# Fitting a nanobody to an acidic site with hydrophobic patches

How does a binder cover hydrophobic side chains without stranding the charges beside them? That is the problem posed by this largely helical site on an HTH hxlR-type domain-containing protein from Actinomycetes, where leucines, valines and a phenylalanine lie among aspartates and glutamates. All structures and binding effects here are computed rather than measured.

Target sequence: MGVGVQAGEPRRDRFHKDCPGWELYRHVANRWGVLILSALDEGPLRFHAVRDQVGGISEKVLSQNLRDLVRDGLLHREVEPSTPPKVTYSLTPLGDQLTARVRVLLEWVGANFDEVLAARRHHDG

Starting nanobody: QLQLVESGGGLVQAGGSMRLSCAASRNILTYAKGWHRQAPGKQRELVAKIVGGMTDYADSVKGRFTISRDNTKNTVYLQMNSLKVEDTAVYYCAASSLFRPREYWGQGTQVTVSS

The two are predicted to dock like this:
């Protein structure tokens, strides 16, 4: 009987960083993943257009996040052979599905932050 | 992508009232909503904004104008009471993303207040 499989490692932490679900969750459920998906929900964008529409992100951080999302199959990276080459990012069908759920989350925030702020004032007061 | 279309403008006598509407092409729950105006020869100025349920107004319109929204109709309103000649302007609806530096503007509607 395998020790690592049986000894509780698979069930010690629902969100253990080595779990496949955690890896995807981490790429999407962070300040940049959500905003990148939201920006691309409006249509395909070049790298610097994504940067500008996300706001406040460095090119290094954006590049890493885009790479991860492409690797996960959520974004498509297309290179148009021109001088200079034209690189465009867009949502894949899988990315569209996920972005629709992200949109619902953001909509909840927009609709309910008054109630959250009121609760916060009550707690603090 | 997001389109905003204003309506309800026109000619109104000083002291009168008018209600502007702004129809959005999709829900605007993730946006701060606002009305701006531009009088002839002047710069565009913020008139009213609503962020969630919190409202804010330019000093020149406080107590006379009320911004509201109907999230189920994707519509923003500006109720304008006790209108003055100096309220004459083109009024613009604006939606500013709560999460990204992204803004959308309508084409504007003329409001003319006659004495």
């Amino acid at each position: 009987m395998g020790v690592g499989v049986q000894a509780g490692e698979p069930r010690r932490d629902r969100f253990h960083k080595d779990c496949p679900g955690w890896e995807l969750y981490r790429h999407v459920a962070n300040r940049w993943g959500v905003l990148i998906l939201s920006a691309l929900d409006e249509g395909p964008l070049r790298f610097h257009a994504v940067r500008d529409q996300v706001g406040g992100i460095s090119e290094k951080v954006l590049s890493q996040n885009l790479r991860d999302l492409v690797r996960d199959g959520l974004l498509h990276r297309e290179v148009e052979p021109s001088t200079p080459p034209k690189v465009t990012y867009s949502l894949t069908p899988l990315g569209d599905q996920l972005t629709a759920r992200v949109r619902v989350l953001l909509e909840w925030v927009g609709a309910n932050f008054d109630e959250v702020l009121a609760a916060r004032r009550h707690h603090d007061g | 992508q997001l389109q905003l279309v204003e309506s309800g403008g026109g000619l109104v006598q000083a002291g009168g009232s008018m209600r502007l509407s702004c129809a959005a092409s999709r829900n605007i729950l993730t946006y701060a909503k606002g009305w701006h105006r531009q009088a002839p020869g002047k710069q565009r100025e913020l008139v009213a904004k609503i962020v969630g349920g919190m409202t804010d107004y330019a000093d020149s319109v406080k107590g006379r104008f009320t911004i509201s929204r109907d999230n189920t109709k994707n519509t923003v309103y500006l109720q304008m009471n006790s209108l003055k000649v100096e309220d004459t302007a083109v009024y613009y609806c604006a939606a500013s993303s709560l999460f990204r530096p992204r803004e959308y503007w309508g084409q504007g509607t003329q409001v003319t207040v006659s004495s």

Numbering runs sequentially along each chain, not by an antibody scheme.

In the starting binder, CDR1 sets Asn27, Leu29 and Thr30 against target Glu107, while CDR2 reaches target Phe113 and Asp114. CDR3 stretches from target Leu106 and Val109 across to Glu42 and Gln53. Each mutant is built on the best design so far and compared with it.

## 1. G53Y + L98N + R102K

G53Y + L98N + R102K in the binder is predicted to weaken binding. Beforehand, binder Gly53 hydrogen-bonds through its backbone to target Asp114, Leu98 grazes target Gly110 and Phe113, and Arg102 forms a salt bridge with target Glu42. The mutant cannot be placed reliably, so its contacts are unknown. Lysine keeps the charge but offers fewer hydrogen bonds, one possible cost.

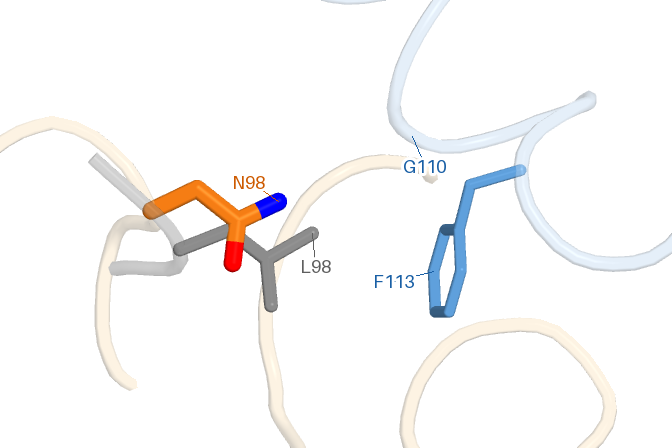
L98N overlaid on the earlier pose, with the old side chain gray, the new one orange, and target Gly110 and Phe113 blue. Throughout, dashed lines are the polar contacts of just the one model drawn; the text counts only contacts that most of the models share.

## 2. L29D + V51I

The L29D + V51I mutant's predicted grip is looser than before. Binder Leu29 originally rests against target Glu107, and Val51 against target Phe113. No dependable pose emerges, but an aspartate beside a glutamate suggests charge repulsion.

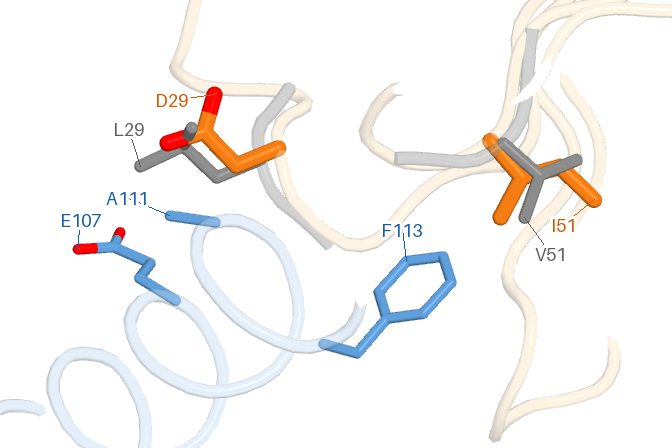
L29D + V51I overlaid on the earlier pose, with target Glu107, Ala111 and Phe113.

## 3. T30A + G53S + F99Y

The computed effect of T30A + G53S + F99Y on binding is negative. Binder Thr30 and Phe99 both start against target Leu106, and the new arrangement is uncertain. Alanine may give up packing, while tyrosine may bring a hydroxyl into hydrophobic surroundings.

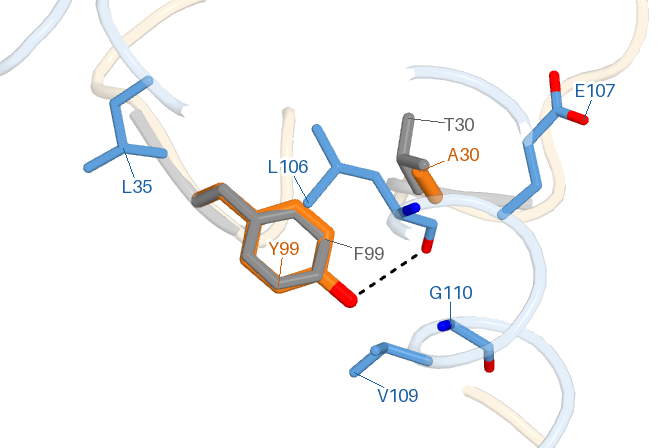
F99Y + T30A near target Leu35, Leu106, Glu107 and Val109.

## 4. G53H + P101W

For G53H + P101W, we'd expect weaker binding than in the best design so far. Binder Pro101 lies along target Gln53, Val54 and Gly55. Two compact residues become aromatic and may not fit, though without a trustworthy pose this remains conjecture.

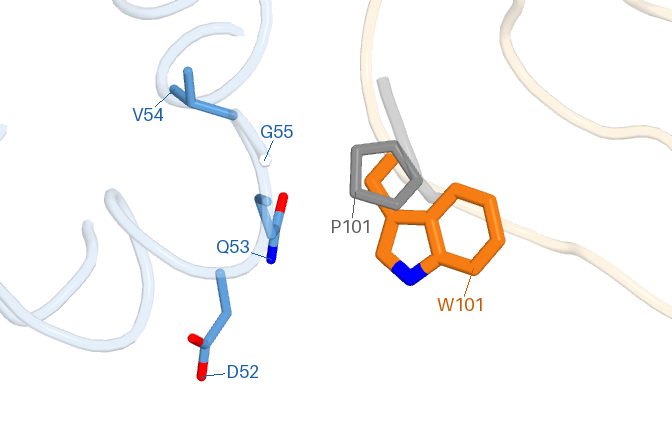
P101W overlaid on the earlier pose, beside target Asp52 through Gly55.

## 5. N27S + L29W + G52L

N27S + L29W + G52L weakens the modelled binding. Binder Asn27 starts with a hydrogen bond to target Glu107, and Gly52 skims target Gly110, Phe113 and Asp114. The mutant's placement is unresolved. Serine may be too short for that bond, and the larger residues may crowd the helical surface.

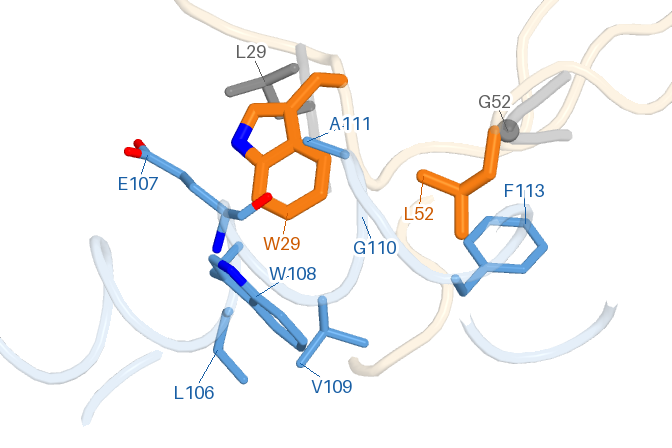
L29W + G52L overlaid on the earlier pose, with target Glu107, Gly110, Ala111 and Phe113.

## 6. G53R + M54S + R100L

The G53R + M54S + R100L mutant's predicted grip is tighter than before. At binder position 100, leucine gives up arginine's hydrogen bonds to target Ser38 and Gln53 and its salt bridge to Glu42, yet still lies against Ser38, Ala39 and Gln53. Other binder residues compensate: Arg26 pairs with target Glu42, and Arg102 bonds to the backbone of target Ser38 and Ala39.

Leucine plausibly covers this patch without the cost of burying a charge. Binder Arg53 keeps the backbone bond to target Asp114, which Ser54 only brushes, but either could contribute. All three mutations carry forward.

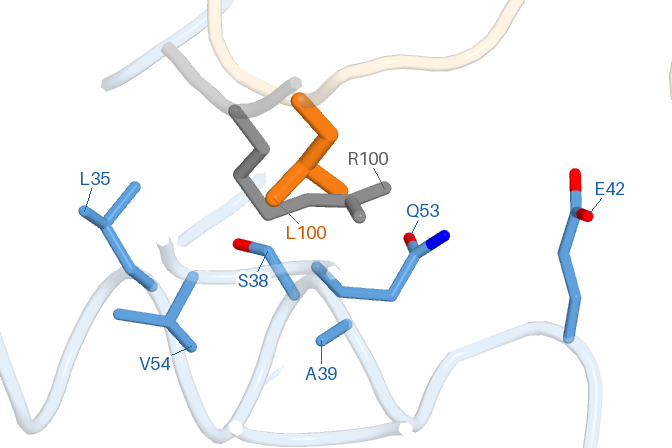
R100L among target Leu35, Ser38, Ala39, Glu42 and Gln53.

## 7. S54Y + F99I + L100H

The predicted effect of S54Y + F99I + L100H is strongly negative. Binder Phe99 normally covers target Leu106 and Val109, with Leu100 against target Ala39. No convincing complex results, but shortening one hydrophobic residue and making its neighbor more polar could undermine both contacts.

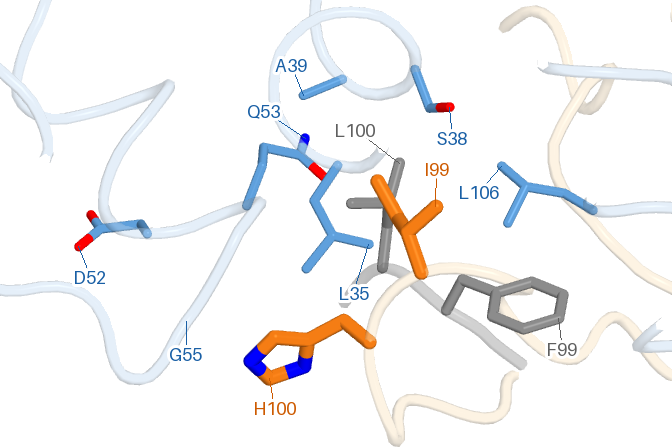
F99I + L100H near target Leu35, Ala39, Gln53 and Leu106.

## 8. R53G + P101K

For R53G + P101K, we'd expect much stronger binding than in the best design so far. Binder Lys101 keeps proline's contact with target Gln53, adds a backbone-to-backbone hydrogen bond with it, and reaches target Gly55. Binder Leu100 now also meets target Leu35, while Gly53 retains the bond to target Asp114.

Proline has no backbone NH and restricts loop shape, so replacing it may let CDR3 settle more closely. That change is not tested alone, and both mutations carry forward.

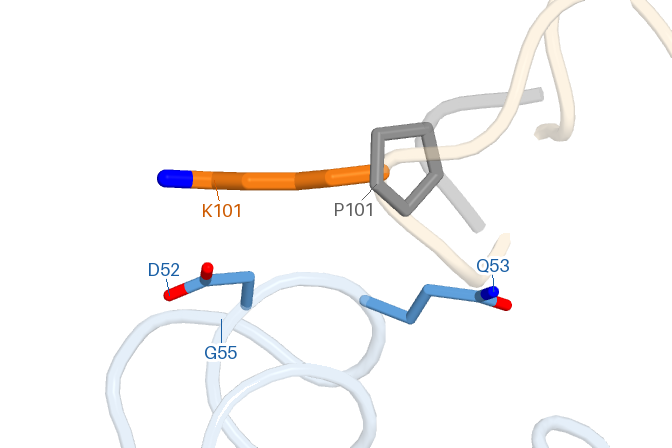
P101K beside target Asp52, Gln53 and Gly55.

## 9. K33M + S54E

K33M + S54E leaves predicted binding about as it is. Binder position 33 has no consistent target contact with either side chain, and Glu54 loses serine's faint touch on target Asp114. Binder Tyr104 gains packing against target Glu42, without evident net benefit. Neither mutation is kept from this mutant.

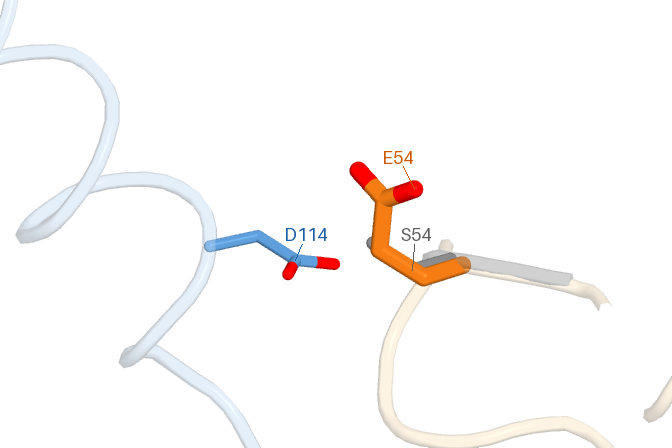
S54E near target Asp114.

## 10. G53P + L100M + Y104N

The G53P + L100M + Y104N mutant's modelled grip is far looser than before. It has no reliable pose, and each mutation is suspect. Proline removes the backbone NH that binder Gly53 probably offers target Asp114. Methionine is more flexible than leucine, and asparagine may fall short of target Glu42, the hydrogen-bond partner of binder Tyr104.

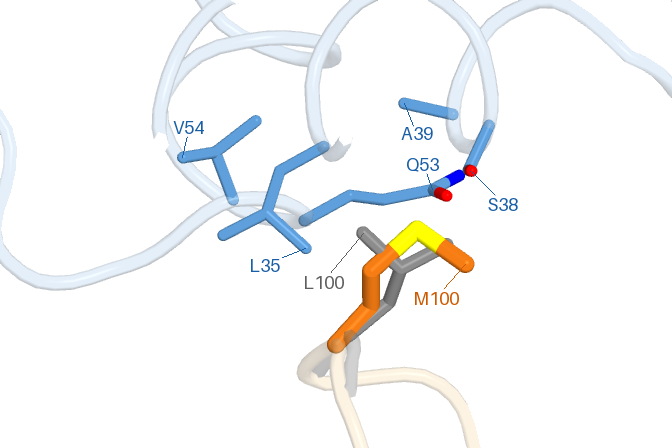
L100M among target Leu35, Ser38, Ala39, Gln53 and Val54.

## 11. L100R + Y104R

The computed effect of L100R + Y104R is strongly negative. Binder Arg100 gains a hydrogen bond to target Ser38 and a salt bridge to Asp41, but loses leucine's packing against Leu35, Gln53 and Val54. Binder Arg104 replaces tyrosine's hydrogen bond to target Glu42 with a salt bridge.

Charges must shed water to pair, so new salt bridges need not repay lost hydrophobic contact. This reading agrees with mutant 6, although neither isolates position 100.

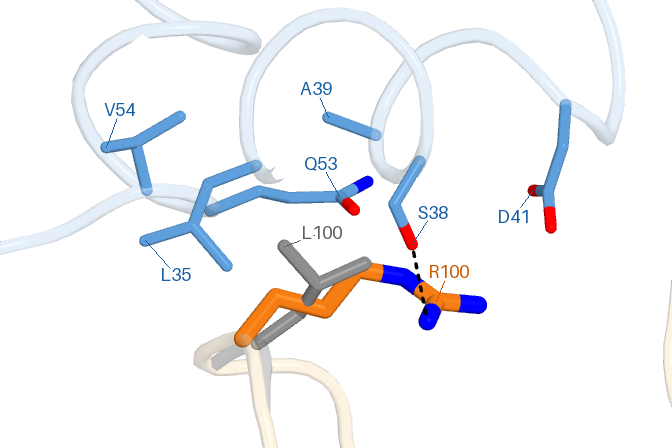
L100R with target Leu35, Ser38, Asp41, Gln53 and Val54.

## 12. F99L + R102F

For F99L + R102F, we'd expect much weaker binding. In the best design so far, binder Arg102 bridges target Asp41 and Glu42 and hydrogen-bonds to Gln53 and the Ala39 backbone. The mutant's geometry is undetermined, but a phenylalanine side chain can make none of those bonds. Binder Leu99 may also cover less of target Leu106 and Val109.

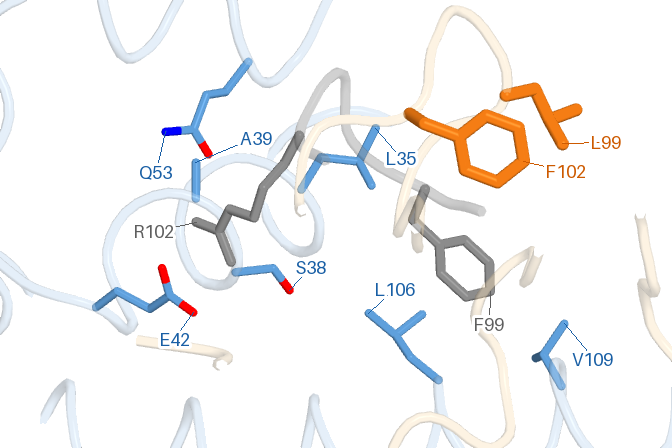
F99L + R102F overlaid on the earlier pose, with target Ala39, Glu42, Gln53, Leu106 and Val109.

## 13. T30Y + G52V + F99W

T30Y + G52V + F99W is predicted to weaken binding greatly. Locally, contacts grow: binder Tyr30 keeps threonine's partners, Val52 presses against target Phe113, and Trp99 adds target Leu35. Elsewhere, binder Asn27 and Gly53 lose their hydrogen bonds to target Glu107 and Asp114, and Val51 leaves target Phe113. The added bulk seems to lever neighboring residues away.

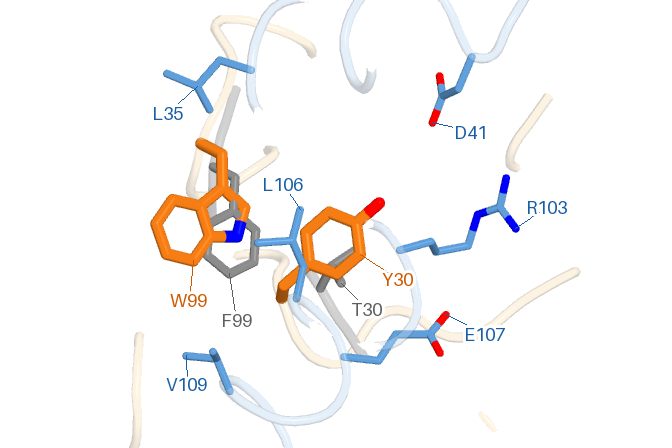
F99W + T30Y near target Leu35, Leu106, Glu107 and Val109.

## 14. T30H + L100S + R102N

The T30H + L100S + R102N mutant's predicted grip is much looser than before. No clear binding mode emerges. Serine probably cannot cover the patch under binder Leu100, and asparagine lacks the reach and charge that binder Arg102 brings to target Asp41 and Glu42.

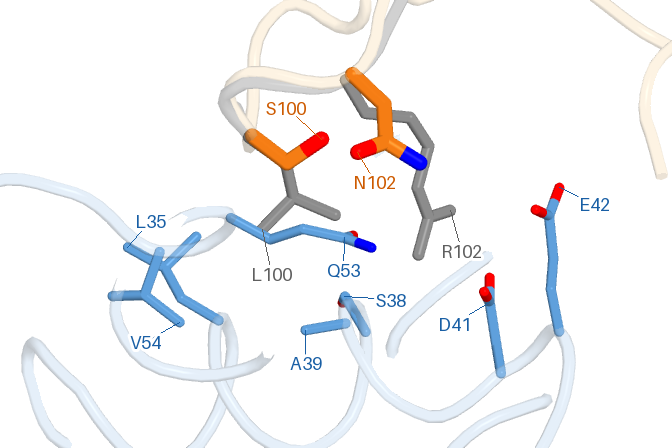
R102N + L100S overlaid on the earlier pose, with target Leu35, Ala39, Asp41, Glu42 and Gln53.

## 15. V51Q + F99I + L100Y

The modelled effect of V51Q + F99I + L100Y is strongly negative. The replaced binder residues touch target Phe113, Leu106 and Leu35, respectively, and the new contacts cannot be assigned. Added polarity and altered shape may spoil this packing. F99I also appears in mutant 7, which raises suspicion without isolating it.

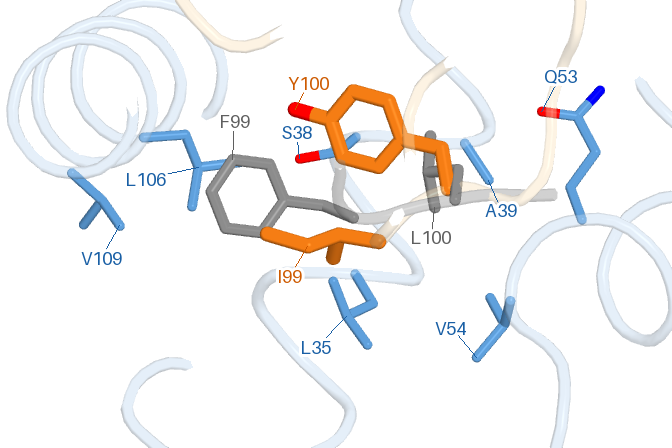
L100Y + F99I overlaid on the earlier pose, with target Leu35, Ala39, Val54, Leu106 and Val109.

## 16. K33M + V51I + G53R

For K33M + V51I + G53R, we'd expect stronger binding than in the best design so far. Binder Ile51 keeps valine's contact with target Phe113, Arg53 adds packing against target Asp114 to the backbone bond, and Met33 makes no steady contact.

Arginine may suit this acidic neighborhood, though no salt bridge appears and mutant 8 improves while removing it. Isoleucine's acceptance here hints that L29D is the liability in mutant 2. All three mutations are kept, with no way to divide the credit.

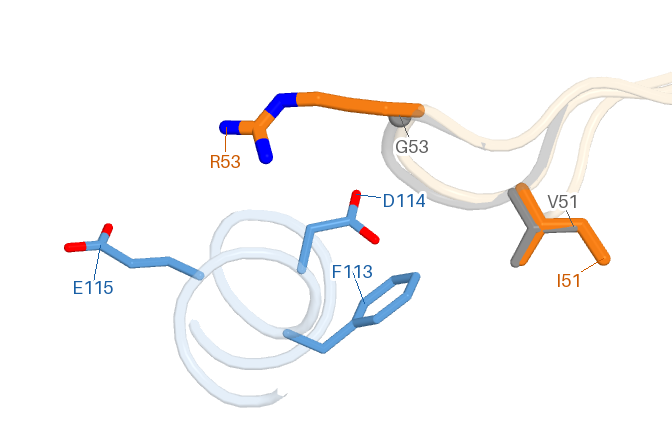
G53R + V51I beside target Phe113, Asp114 and Glu115.

## What this target wants from a binder

Mutant 16 is the best design overall, with far stronger predicted binding than the start and a confidently modelled interface. It carries K33M + V51I + G53R + M54S + R100L + P101K.

Final sequence: QLQLVESGGGLVQAGGSMRLSCAASRNILTYAMGWHRQAPGKQRELVAKIIGRSTDYADSVKGRFTISRDNTKNTVYLQMNSLKVEDTAVYYCAASSLFLKREYWGQGTQVTVSS

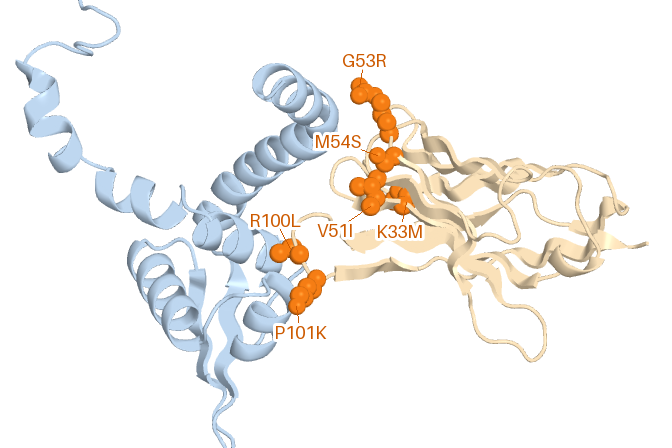
The final complex, with the target pale blue, the binder pale orange, and side chains that differ from the start as orange spheres.

The predictions favor a CDR3 with a hydrophobic center and polar neighbors. Binder Phe99 covers target Leu106 and Val109, while Leu100 covers target Leu35, Ser38 and Ala39. Binder position 101 appears to need a backbone able to bond with target Gln53, as lysine's does. Binder Arg102 engages target Asp41 and Glu42, with the binder's Arg26 and Tyr104 also meeting Glu42.

Across the rest of the site, the predictions favor keeping binder Asn27, Leu29 and Thr30 around target Glu107, an aliphatic residue at binder position 51 against target Phe113, and glycine at binder position 52. At binder position 53, glycine or arginine preserves the backbone bond to target Asp114.

Because every mutant combines changes, these preferences are inferences. On that basis, the predictions disfavor an acid facing target Glu107, polar or charged residues at binder position 100, replacement of binder Phe99 or Arg102, and extra bulk that gains a contact by displacing its neighbors.